Biochemist: The target is methylated-DNA--protein-cysteine methyltransferase from Gammaproteobacteria: MSNSSQHKEAIYLALMTIPAGKVVTYGELARLAGLPGAARLAGTLMAGLSENTALPWHRVINAQGRISLPENSPARNMQQTRLEAEGVIFERGKINLRIYSYNAEPTRSNTHKK

The starting antibody Fv, numbered sequentially along its heavy (HC) and light (LC) chains, is: VH: QVQLQESGPGLVKPSETLSLTCTVSGFSINNALWHWVRQAPGKGLEWLGVILGDLVSNHNTPFTSRLTISVDTSKNQFSLKLSSVTAADTAVYYCAREDYDYFDHWGQGTLVTVSS VL: EIVLTQSPDFQSVTPKEKVTITCRASQSVSSNLHWYQQKPDQSPKLLIKHASTLVSGIPSRFSGSGSGTDFTLTINSLEAEDAATYYCQQWYGGKSTFGQGTKLEIK

In silico complex, binder last:
């Protein structure tokens, strides 16, 4: 199929693999998907997810260690609440990426191409 | 509320394909991650794989070449196919729902025996 | 692959005693370690999620602790109905594994 469809699937697989208590930046999500430099695509795909998705979109944050959503928005509060329930600590609105970043090898959907 | 029920043949011949279906009620199949787990008689639990709709799936490494997990949205079901079975595949097979990293609902399990 | 090793494999226990079961991960799983109870001919039942969070409806004599690689399930004042096999499970990196199980029997 198209490269766009393959890239979307790769981003979703990478997202599915992020465990509770860990986070990634949009750039790290793209790297995990085997698409280094595709942070903008990762962000677009996160914004396009169904609100009832089972994928852990709340585990994706910006490169500064902060939630990208506007302060005091309901969605920002929900994302922070979910992360805190998973044991992620915010200090002055920021997550310590040295502690909480998920550092893993890139994933590949249906690893049959290896 | 949420209930899972495994179904399928209890006896499969060696070298053939084991095929099971999990019927989900009380929850939409599209809104969770769904797992297969098995347990050989007298042995421990072994995770087989996971699926989320037609979007993404993942398998335990030893099963990558033999295992297929699929979803039938119209019936609110997901299914397991394990090809080229041997006696080592004799087990109770469970389906389970994931709630972000742990399995909060399990089916009752169904015994599948691989025997001539 | 993350291997979970439980200790002991089997323990014969007296009612009202404190029982401790350990689970060691081959690499850090942070707090992504969960405990299940399985009675004969039944499906597994979740007891403890995320290392230490007791699931609603589970008796308070059960507790969990640990982070990283070393985890413990504790049963304070064992009851006869607690005779079962106990499993730890991890979900770290998109693949799950279980410990080999710990069987508890009543003396």
């Amino acid at each position: 199929m198209s490269n766009s469809s393959q890239h979307k699937e790769a981003i979703y697989l990478a997202l599915m693999t992020i465990p509770a208590g860990k986070v990634v930046t949009y750039g790290e999500l793209a790297r995990l998907a085997g698409l280094p430099g595709a942070a903008r695509l990762a962000g677009t795909l996160m914004a396009g997810l169904s609100e009832n998705t089972a994928l852990p979109w709340h585990r994706v944050i910006n490169a500064q260690g902060r939630i990208s959503l506007p302060e005091n928005s309901p969605a920002r509060n929900m994302q922070q609440t979910r992360l805190e329930a998973e044991g992620v600590i915010f200090e002055r609105g920021k997550i310590n990426l040295r502690i909480y970043s998920y550092n893993a090898e890139p994933t590949r959907s249906n690893t049959h191409k290896k | 509320q949420v209930q899972l029920q495994e179904s399928g043949p209890g006896l499969v011949k060696p070298s053939e394909t084991l095929s099971l279906t999990c019927t989900v009620s009380g929850f939409s199949i599209n809104n969770a991650l769904w797992h297969w787990v098995r347990q050989a008689p007298g042995k421990g639990l072994e995770w087989l794989g996971v699926i989320l709709g037609d979007l993404v799936s993942n398998h335990n490494t030893p099963f990558t070449s033999r295992l297929t997990i699929s979803v039938d949205t119209s019936k609110n079901q997901f299914s397991l196919k394990l090809s080229s079975v041997t006696a080592a595949d004799t087990a109770v097979y469970y389906c389970a729902r994931e709630d972000y990293d742990y399995f909060d609902h399990w089916g009752q399990g169904t015994l599948v025996t691989v025997s001539s | 692959e993350i291997v979970l090793t439980q200790s002991p494999d089997f323990q014969s226990v007296t009612p009202k005693e404190k029982v401790t079961i350990t689970c060691r991960a081959s690499q850090s799983v942070s707090s992504n370690l969960h405990w299940y109870q399985q009675k004969p001919d039944q499906s597994p039942k979740l007891l403890i999620k995320h290392a230490s969070t007791l699931v609603s409806g589970i008796p308070s004599r059960f507790s969990g602790s640990g982070s990283g690689t070393d985890f413990t399930l504790t049963i304070n004042s064992l009851e006869a109905e607690d005779a079962a096999t106990y499993y730890c499970q991890q979900w770290y990196g998109g693949k799950s594994t279980f410990g080999q199980g710990t069987k508890l029997e009543i003396k």

Structural biologist: All structures and outcomes here are computed predictions, not measurements.

Biochemist: What do LC W91K and K95L do in the first round?

Structural biologist: LC Trp91 grazes target Met16 and Pro19, while LC Lys95 has no steady contact. The modelled interface improves, so both substitutions stay. LC Lys91 grazes the same residues, and LC Leu95 brushes target Asn110, which HC Asn58 and Thr64 now engage. Neither substitution can be credited alone.

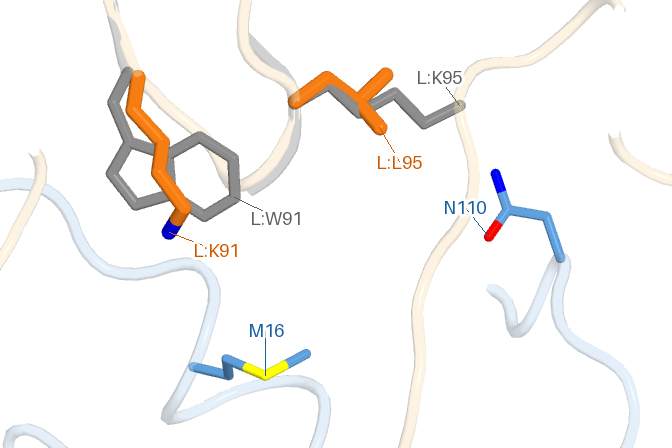
LC W91K and K95L, with old side chains gray, new ones orange, and target Met16 and Asn110 blue. The close-ups each come from a single predicted structure, whose polar contacts are dashed; only those that persist from model to model count as bonds in the text.

Biochemist: And LC G93S?

Structural biologist: The glycine lightly contacts target Thr17, Pro19 and Tyr102. Serine is predicted to be harmful and is dropped. Its contacts are the same, so they do not explain the loss.

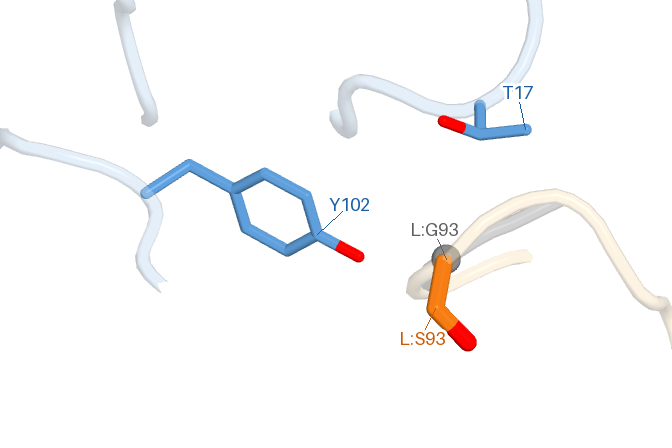
LC G93S beside target Thr17 and Tyr102.

Biochemist: What about HC N31H?

Structural biologist: The asparagine skims target Asn52 and Ala54. Predicted affinity is about the same, so asparagine stays. Histidine rests against target Asn52, but HC Asn58 loses its hydrogen bond to target Asn110, perhaps offsetting that.

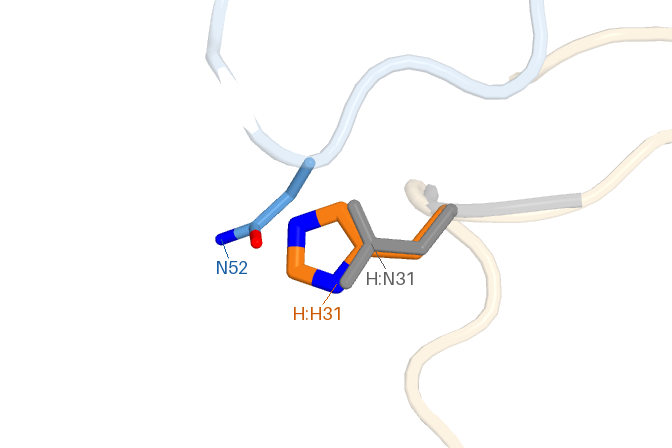
HC N31H beside target Asn52.

Biochemist: Suppose HC N31V and N58F come with LC H50N and Y92S?

Structural biologist: Besides those light HC Asn31 contacts, HC Asn58 bonds to target Asn110, LC His50 grazes target Ala20 and Glu86, and LC Tyr92 lies against target Pro19 and Tyr102. The modelled interface deteriorates sharply, and the set is discarded. HC Val31 meets target Asn52 and LC Asn50 brushes target Ala85, but HC Phe58 and LC Ser92 lack steady contacts. Either loss could contribute.

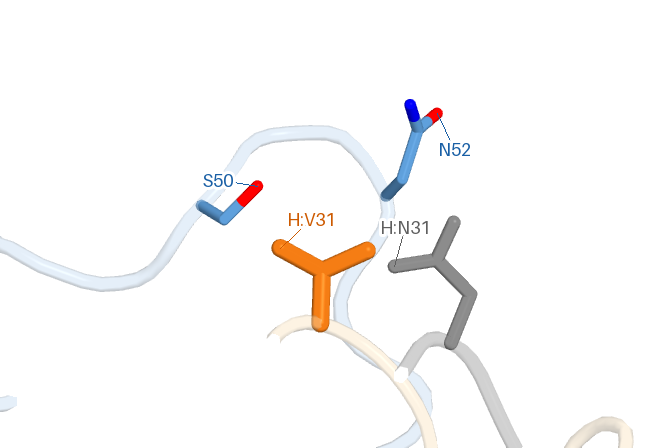
HC N31V with target Ser50 and Asn52.

Biochemist: How does HC N31Y fare?

Structural biologist: Again replacing the asparagine near target Asn52 and Ala54, it is predicted to be harmless, but is not adopted. Tyrosine trades the same contacts as histidine, suggesting that a ring here adds little.

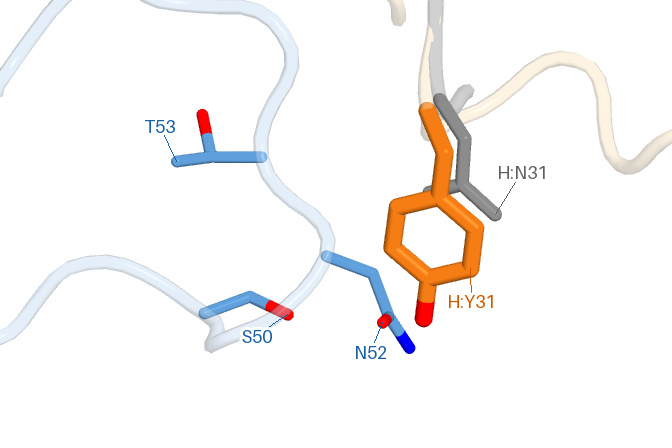
HC N31Y with target Ser50, Asn52 and Thr53.

Biochemist: And HC N31V and V56A with LC Y92W and L95Y?

Structural biologist: HC Val56 covers target Leu13 and Met16; the other three sit as described. The variant is level with the best design so far, which stands. HC Val31 makes a backbone hydrogen bond with target Ala54, LC Trp92 adds target Lys22, and LC Tyr95 meets target Thr111, but HC Ala56 loses target Met16. Gains and losses may cancel.

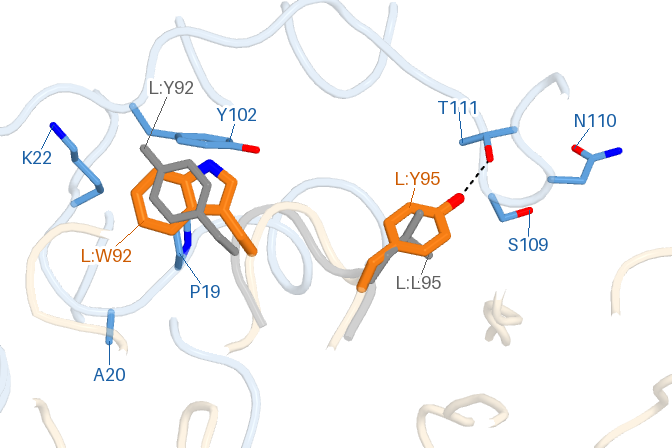
LC Y92W and L95Y with target Pro19, Lys22, Tyr102 and Thr111.

Biochemist: What happens with HC Y100F?

Structural biologist: The tyrosine contacts target Pro56, His58 and Arg82, hydrogen bonding to the arginine. Predicted affinity hardly moves, and tyrosine stays. Phenylalanine keeps the packing and adds target Ala54 and Leu55, so the hydroxyl seems dispensable.

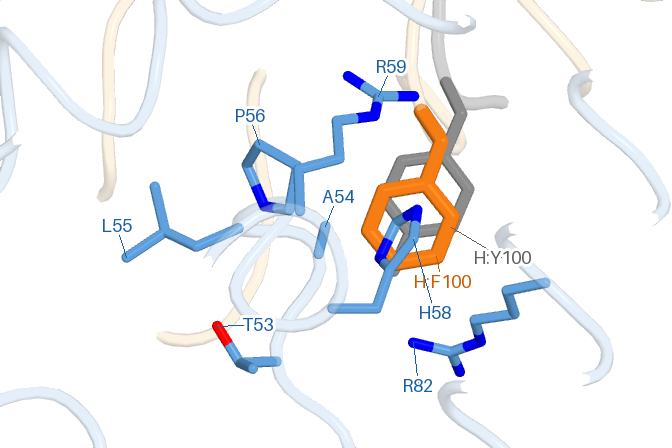
HC Y100F among target Ala54, Leu55, Pro56, His58 and Arg82.

Biochemist: And HC I29V?

Structural biologist: The isoleucine has no lasting target contact. Valine is predicted to improve binding and is carried forward. It has none either, but HC Val50 now meets target Met16, and HC His59 and Thr61 gain hydrogen bonds to target Asn110. The effect looks indirect, perhaps through loop repositioning.

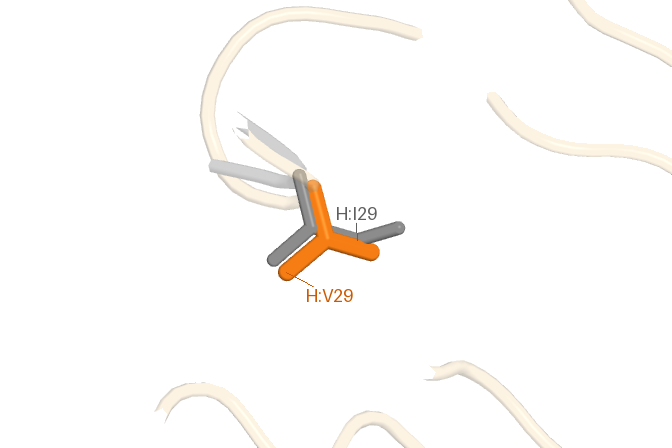
HC I29V, with no target residue close enough to draw.

Biochemist: What of HC L33N, N58V, H59S and D101N together?

Structural biologist: HC Leu33 rests on target Met16, HC Asn58 and His59 bond to target Asn110, and HC Asp101 bonds to the target Ala20 backbone. The combination is far inferior by the score and is dropped. No reliable pose emerges, so blaming lost hydrophobic packing or lost charge is conjecture.

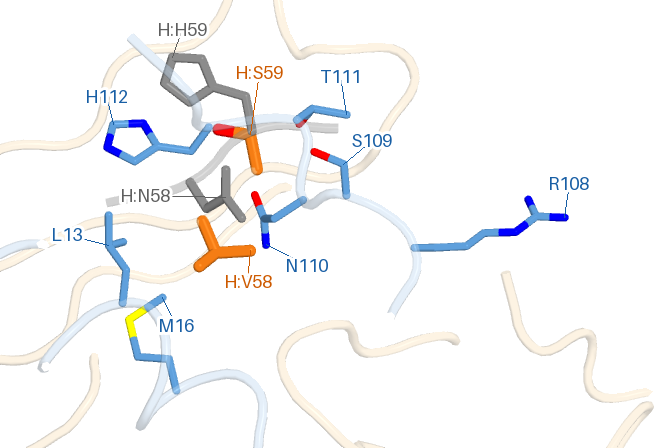
HC N58V and H59S with target Leu13, Met16, Asn110 and Thr111.

Biochemist: And HC Y100I with LC Y92R?

Structural biologist: HC Tyr100 lies against target Pro56 and His58, and LC Tyr92 against target Pro19 and Tyr102. Predicted affinity is far lower, so both tyrosines stay. The antibody cannot be placed confidently; removing both rings may cost too much packing.

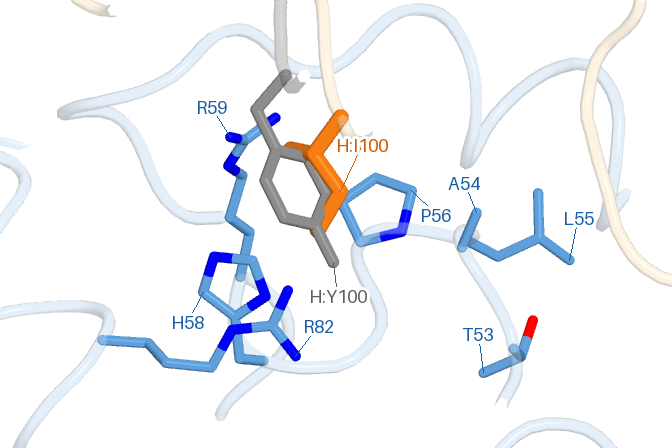
HC Y100I with target Pro56, His58 and Arg59.

Biochemist: How about LC Y92E alone?

Structural biologist: It removes the ring from target Pro19 and Tyr102. The substitution is predicted to be harmless, though it is not kept. Glutamate hydrogen bonds to target Tyr102, which may compensate for the lost packing.

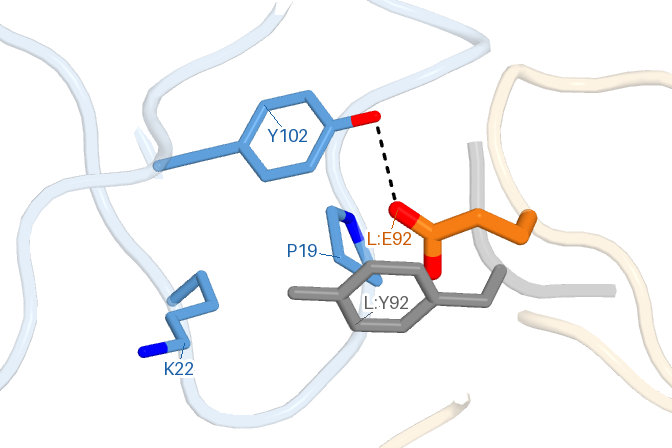
LC Y92E with target Pro19, Lys22 and Tyr102.

Biochemist: What follows from HC D101A with LC N32G?

Structural biologist: HC Asp101 bonds to the target Ala20 backbone, and LC Asn32 grazes target Pro19 and Ala20. The pair is predicted to impair binding severely and is rejected. HC Ala101 only brushes target Ala20, LC Gly32 loses contact, and the pose shifts, with bonds to target Asn110 lost. The original pair may anchor this target loop.

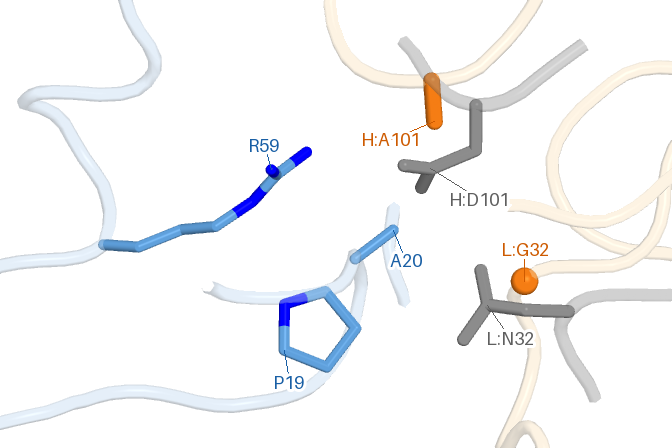
HC D101A and LC N32G with target Pro19, Ala20 and Arg59.

Biochemist: Consider HC L55I, H59Y and D101Y with LC G93L.

Structural biologist: In that order, the old residues contact target Tyr12, Asn110, Ala20 and, lightly, the patch around Pro19. This variant is far inferior by the score and is set aside. Bulkier side chains might crowd the interface, but there is no dependable pose to show it.

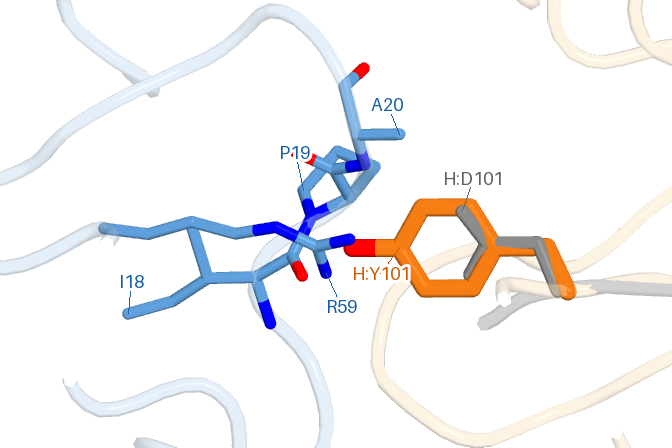
HC D101Y laid onto the earlier design's pose, with target Ile18, Pro19, Ala20 and Arg59.

Biochemist: And HC H59Y and D101E with LC S30D and L95H?

Structural biologist: HC His59 engages target Asn110 and Thr111, HC Asp101 bonds to target Ala20, LC Ser30 has no steady partner, and LC Leu95 brushes target Asn110. The set is predicted to be helpful and becomes the best design so far. HC Glu101 lies against target Pro19 and Ala20 and forms a salt bridge with target Arg59, while LC Asp30 forms one with target Lys22. HC Tyr59 and LC His95 make no steady contact, and bonds to target Asn110 disappear. The charge pairs plausibly outweigh that, though no substitution is isolated.

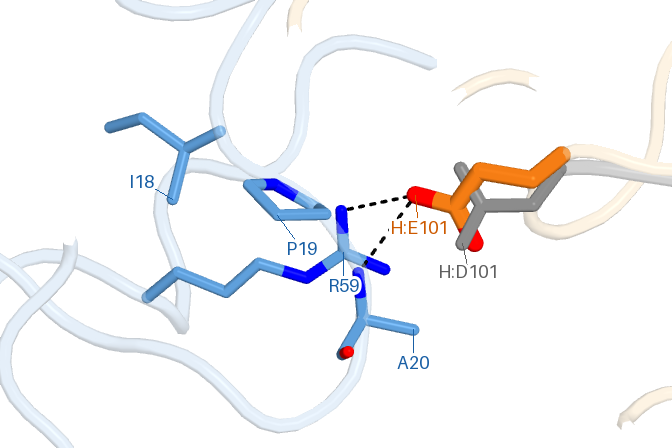
HC D101E with target Ile18, Pro19, Ala20 and Arg59.

Biochemist: What about HC E101S with LC D30G?

Structural biologist: These acids pair with target Arg59 and Lys22. The modelled interface deteriorates greatly, so both acids stay. Neither replacement holds a target contact, suggesting that at least one salt bridge matters.

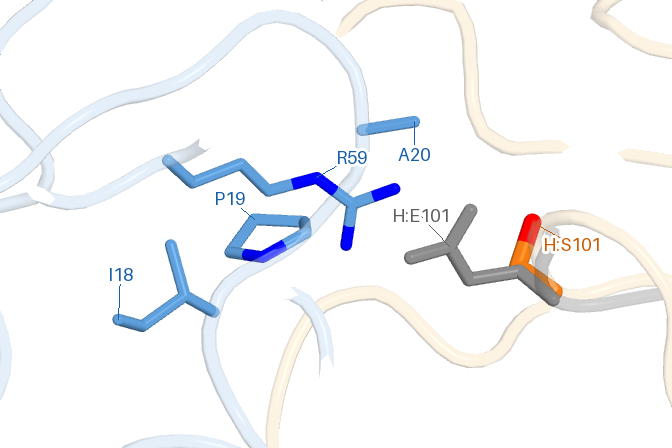
HC E101S with target Ile18, Pro19, Ala20 and Arg59.

Biochemist: And HC L52I with HC E101S?

Structural biologist: HC Leu52 sits against target Leu55, and HC Glu101 pairs with target Arg59. Predicted affinity is much lower, and neither substitution is kept. HC Ile52 adds target Met16 and Ala54, but HC Ser101 merely skims target Ala20. Losing glutamate, as in the previous round, is the likelier cause.

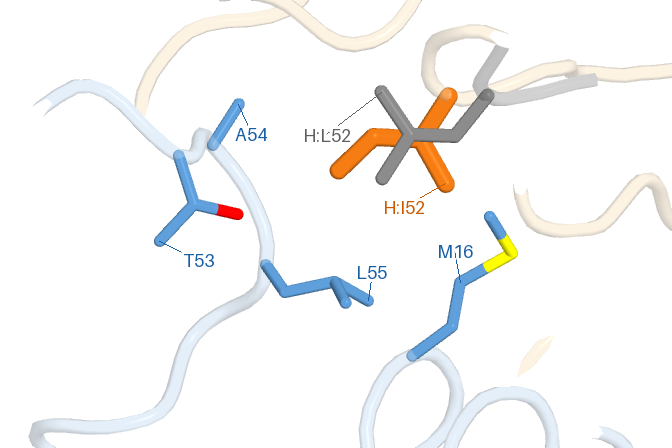
HC L52I with target Met16, Ala54 and Leu55.

Biochemist: How do HC Y100N and LC N32M do?

Structural biologist: HC Tyr100 rests on target His58, and LC Asn32 bonds to the target Ala20 backbone. The pair is predicted to be harmful and is dropped. HC Asn100 bonds to target Arg59, while LC Met32 only grazes target Ala20. The new bond apparently cannot repay the lost packing and backbone bond.

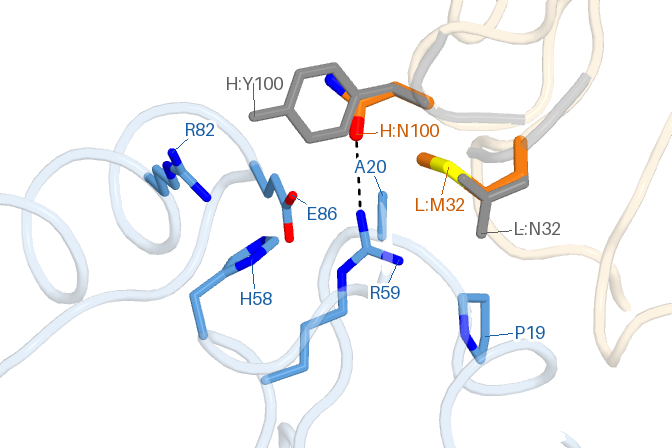
HC Y100N and LC N32M with target Ala20, His58 and Arg59.

Biochemist: And HC Y100F in this background?

Structural biologist: The tyrosine still rests on target His58. The modelled interface is about as good, so tyrosine remains. Phenylalanine contacts target Pro56 and His58, again suggesting that the ring suffices.

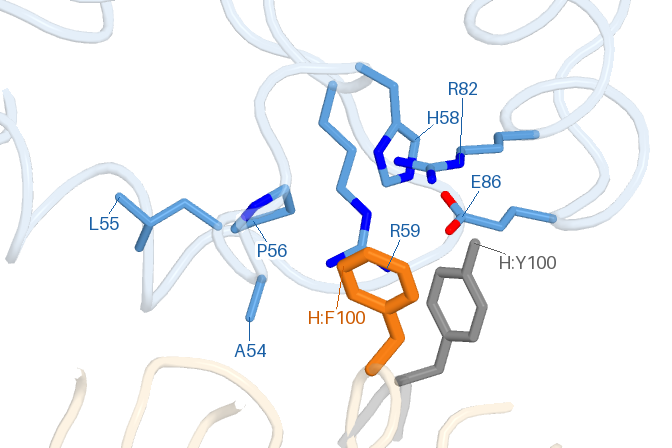
HC Y100F with target Pro56, His58 and Arg82.

Biochemist: Which design is best overall?

Structural biologist: It carries HC I29V, H59Y and D101E with LC S30D, W91K and K95H, and is far superior to the start by the score: VH: QVQLQESGPGLVKPSETLSLTCTVSGFSVNNALWHWVRQAPGKGLEWLGVILGDLVSNYNTPFTSRLTISVDTSKNQFSLKLSSVTAADTAVYYCAREDYEYFDHWGQGTLVTVSS VL: EIVLTQSPDFQSVTPKEKVTITCRASQSVDSNLHWYQQKPDQSPKLLIKHASTLVSGIPSRFSGSGSGTDFTLTINSLEAEDAATYYCQQKYGGHSTFGQGTKLEIK

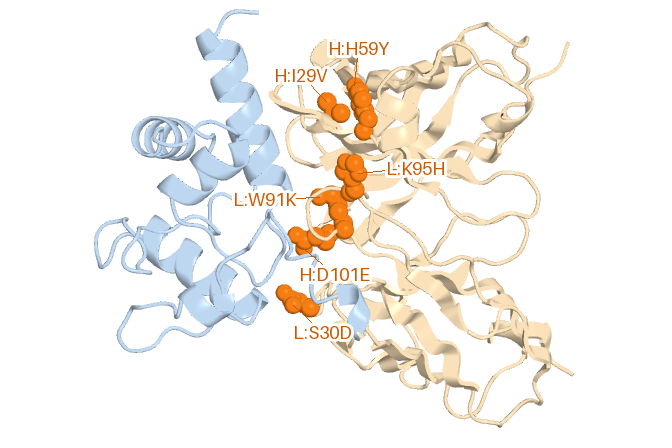
The final complex, with the target pale blue, the binder pale orange, and side chains that differ from the start as orange spheres.

Biochemist: So what does this target want from a binder?

Structural biologist: The predictions favor hydrophobic packing supported by acidic side chains. HC Leu33, Val50, Leu55 and Val56 cover the target helix bearing Tyr12, Leu13 and Met16, while HC Leu52 meets target Leu55. HC Glu101 and LC Asp30 complement target Arg59 and Lys22, and the LC Asn32 amide bonds to the target Ala20 backbone. HC position 100 suits tyrosine or phenylalanine against target His58, while LC position 92 accepts a ring or a hydrogen-bonding glutamate beside target Tyr102. Valine is favored over isoleucine at HC position 29, whereas enlarging HC position 31 gains nothing.

The predictions disfavor serine in place of LC Gly93. They also argue against removing the acid at HC position 101, the ring at HC position 100 or the amide at LC position 32, although that evidence comes only from combined substitutions.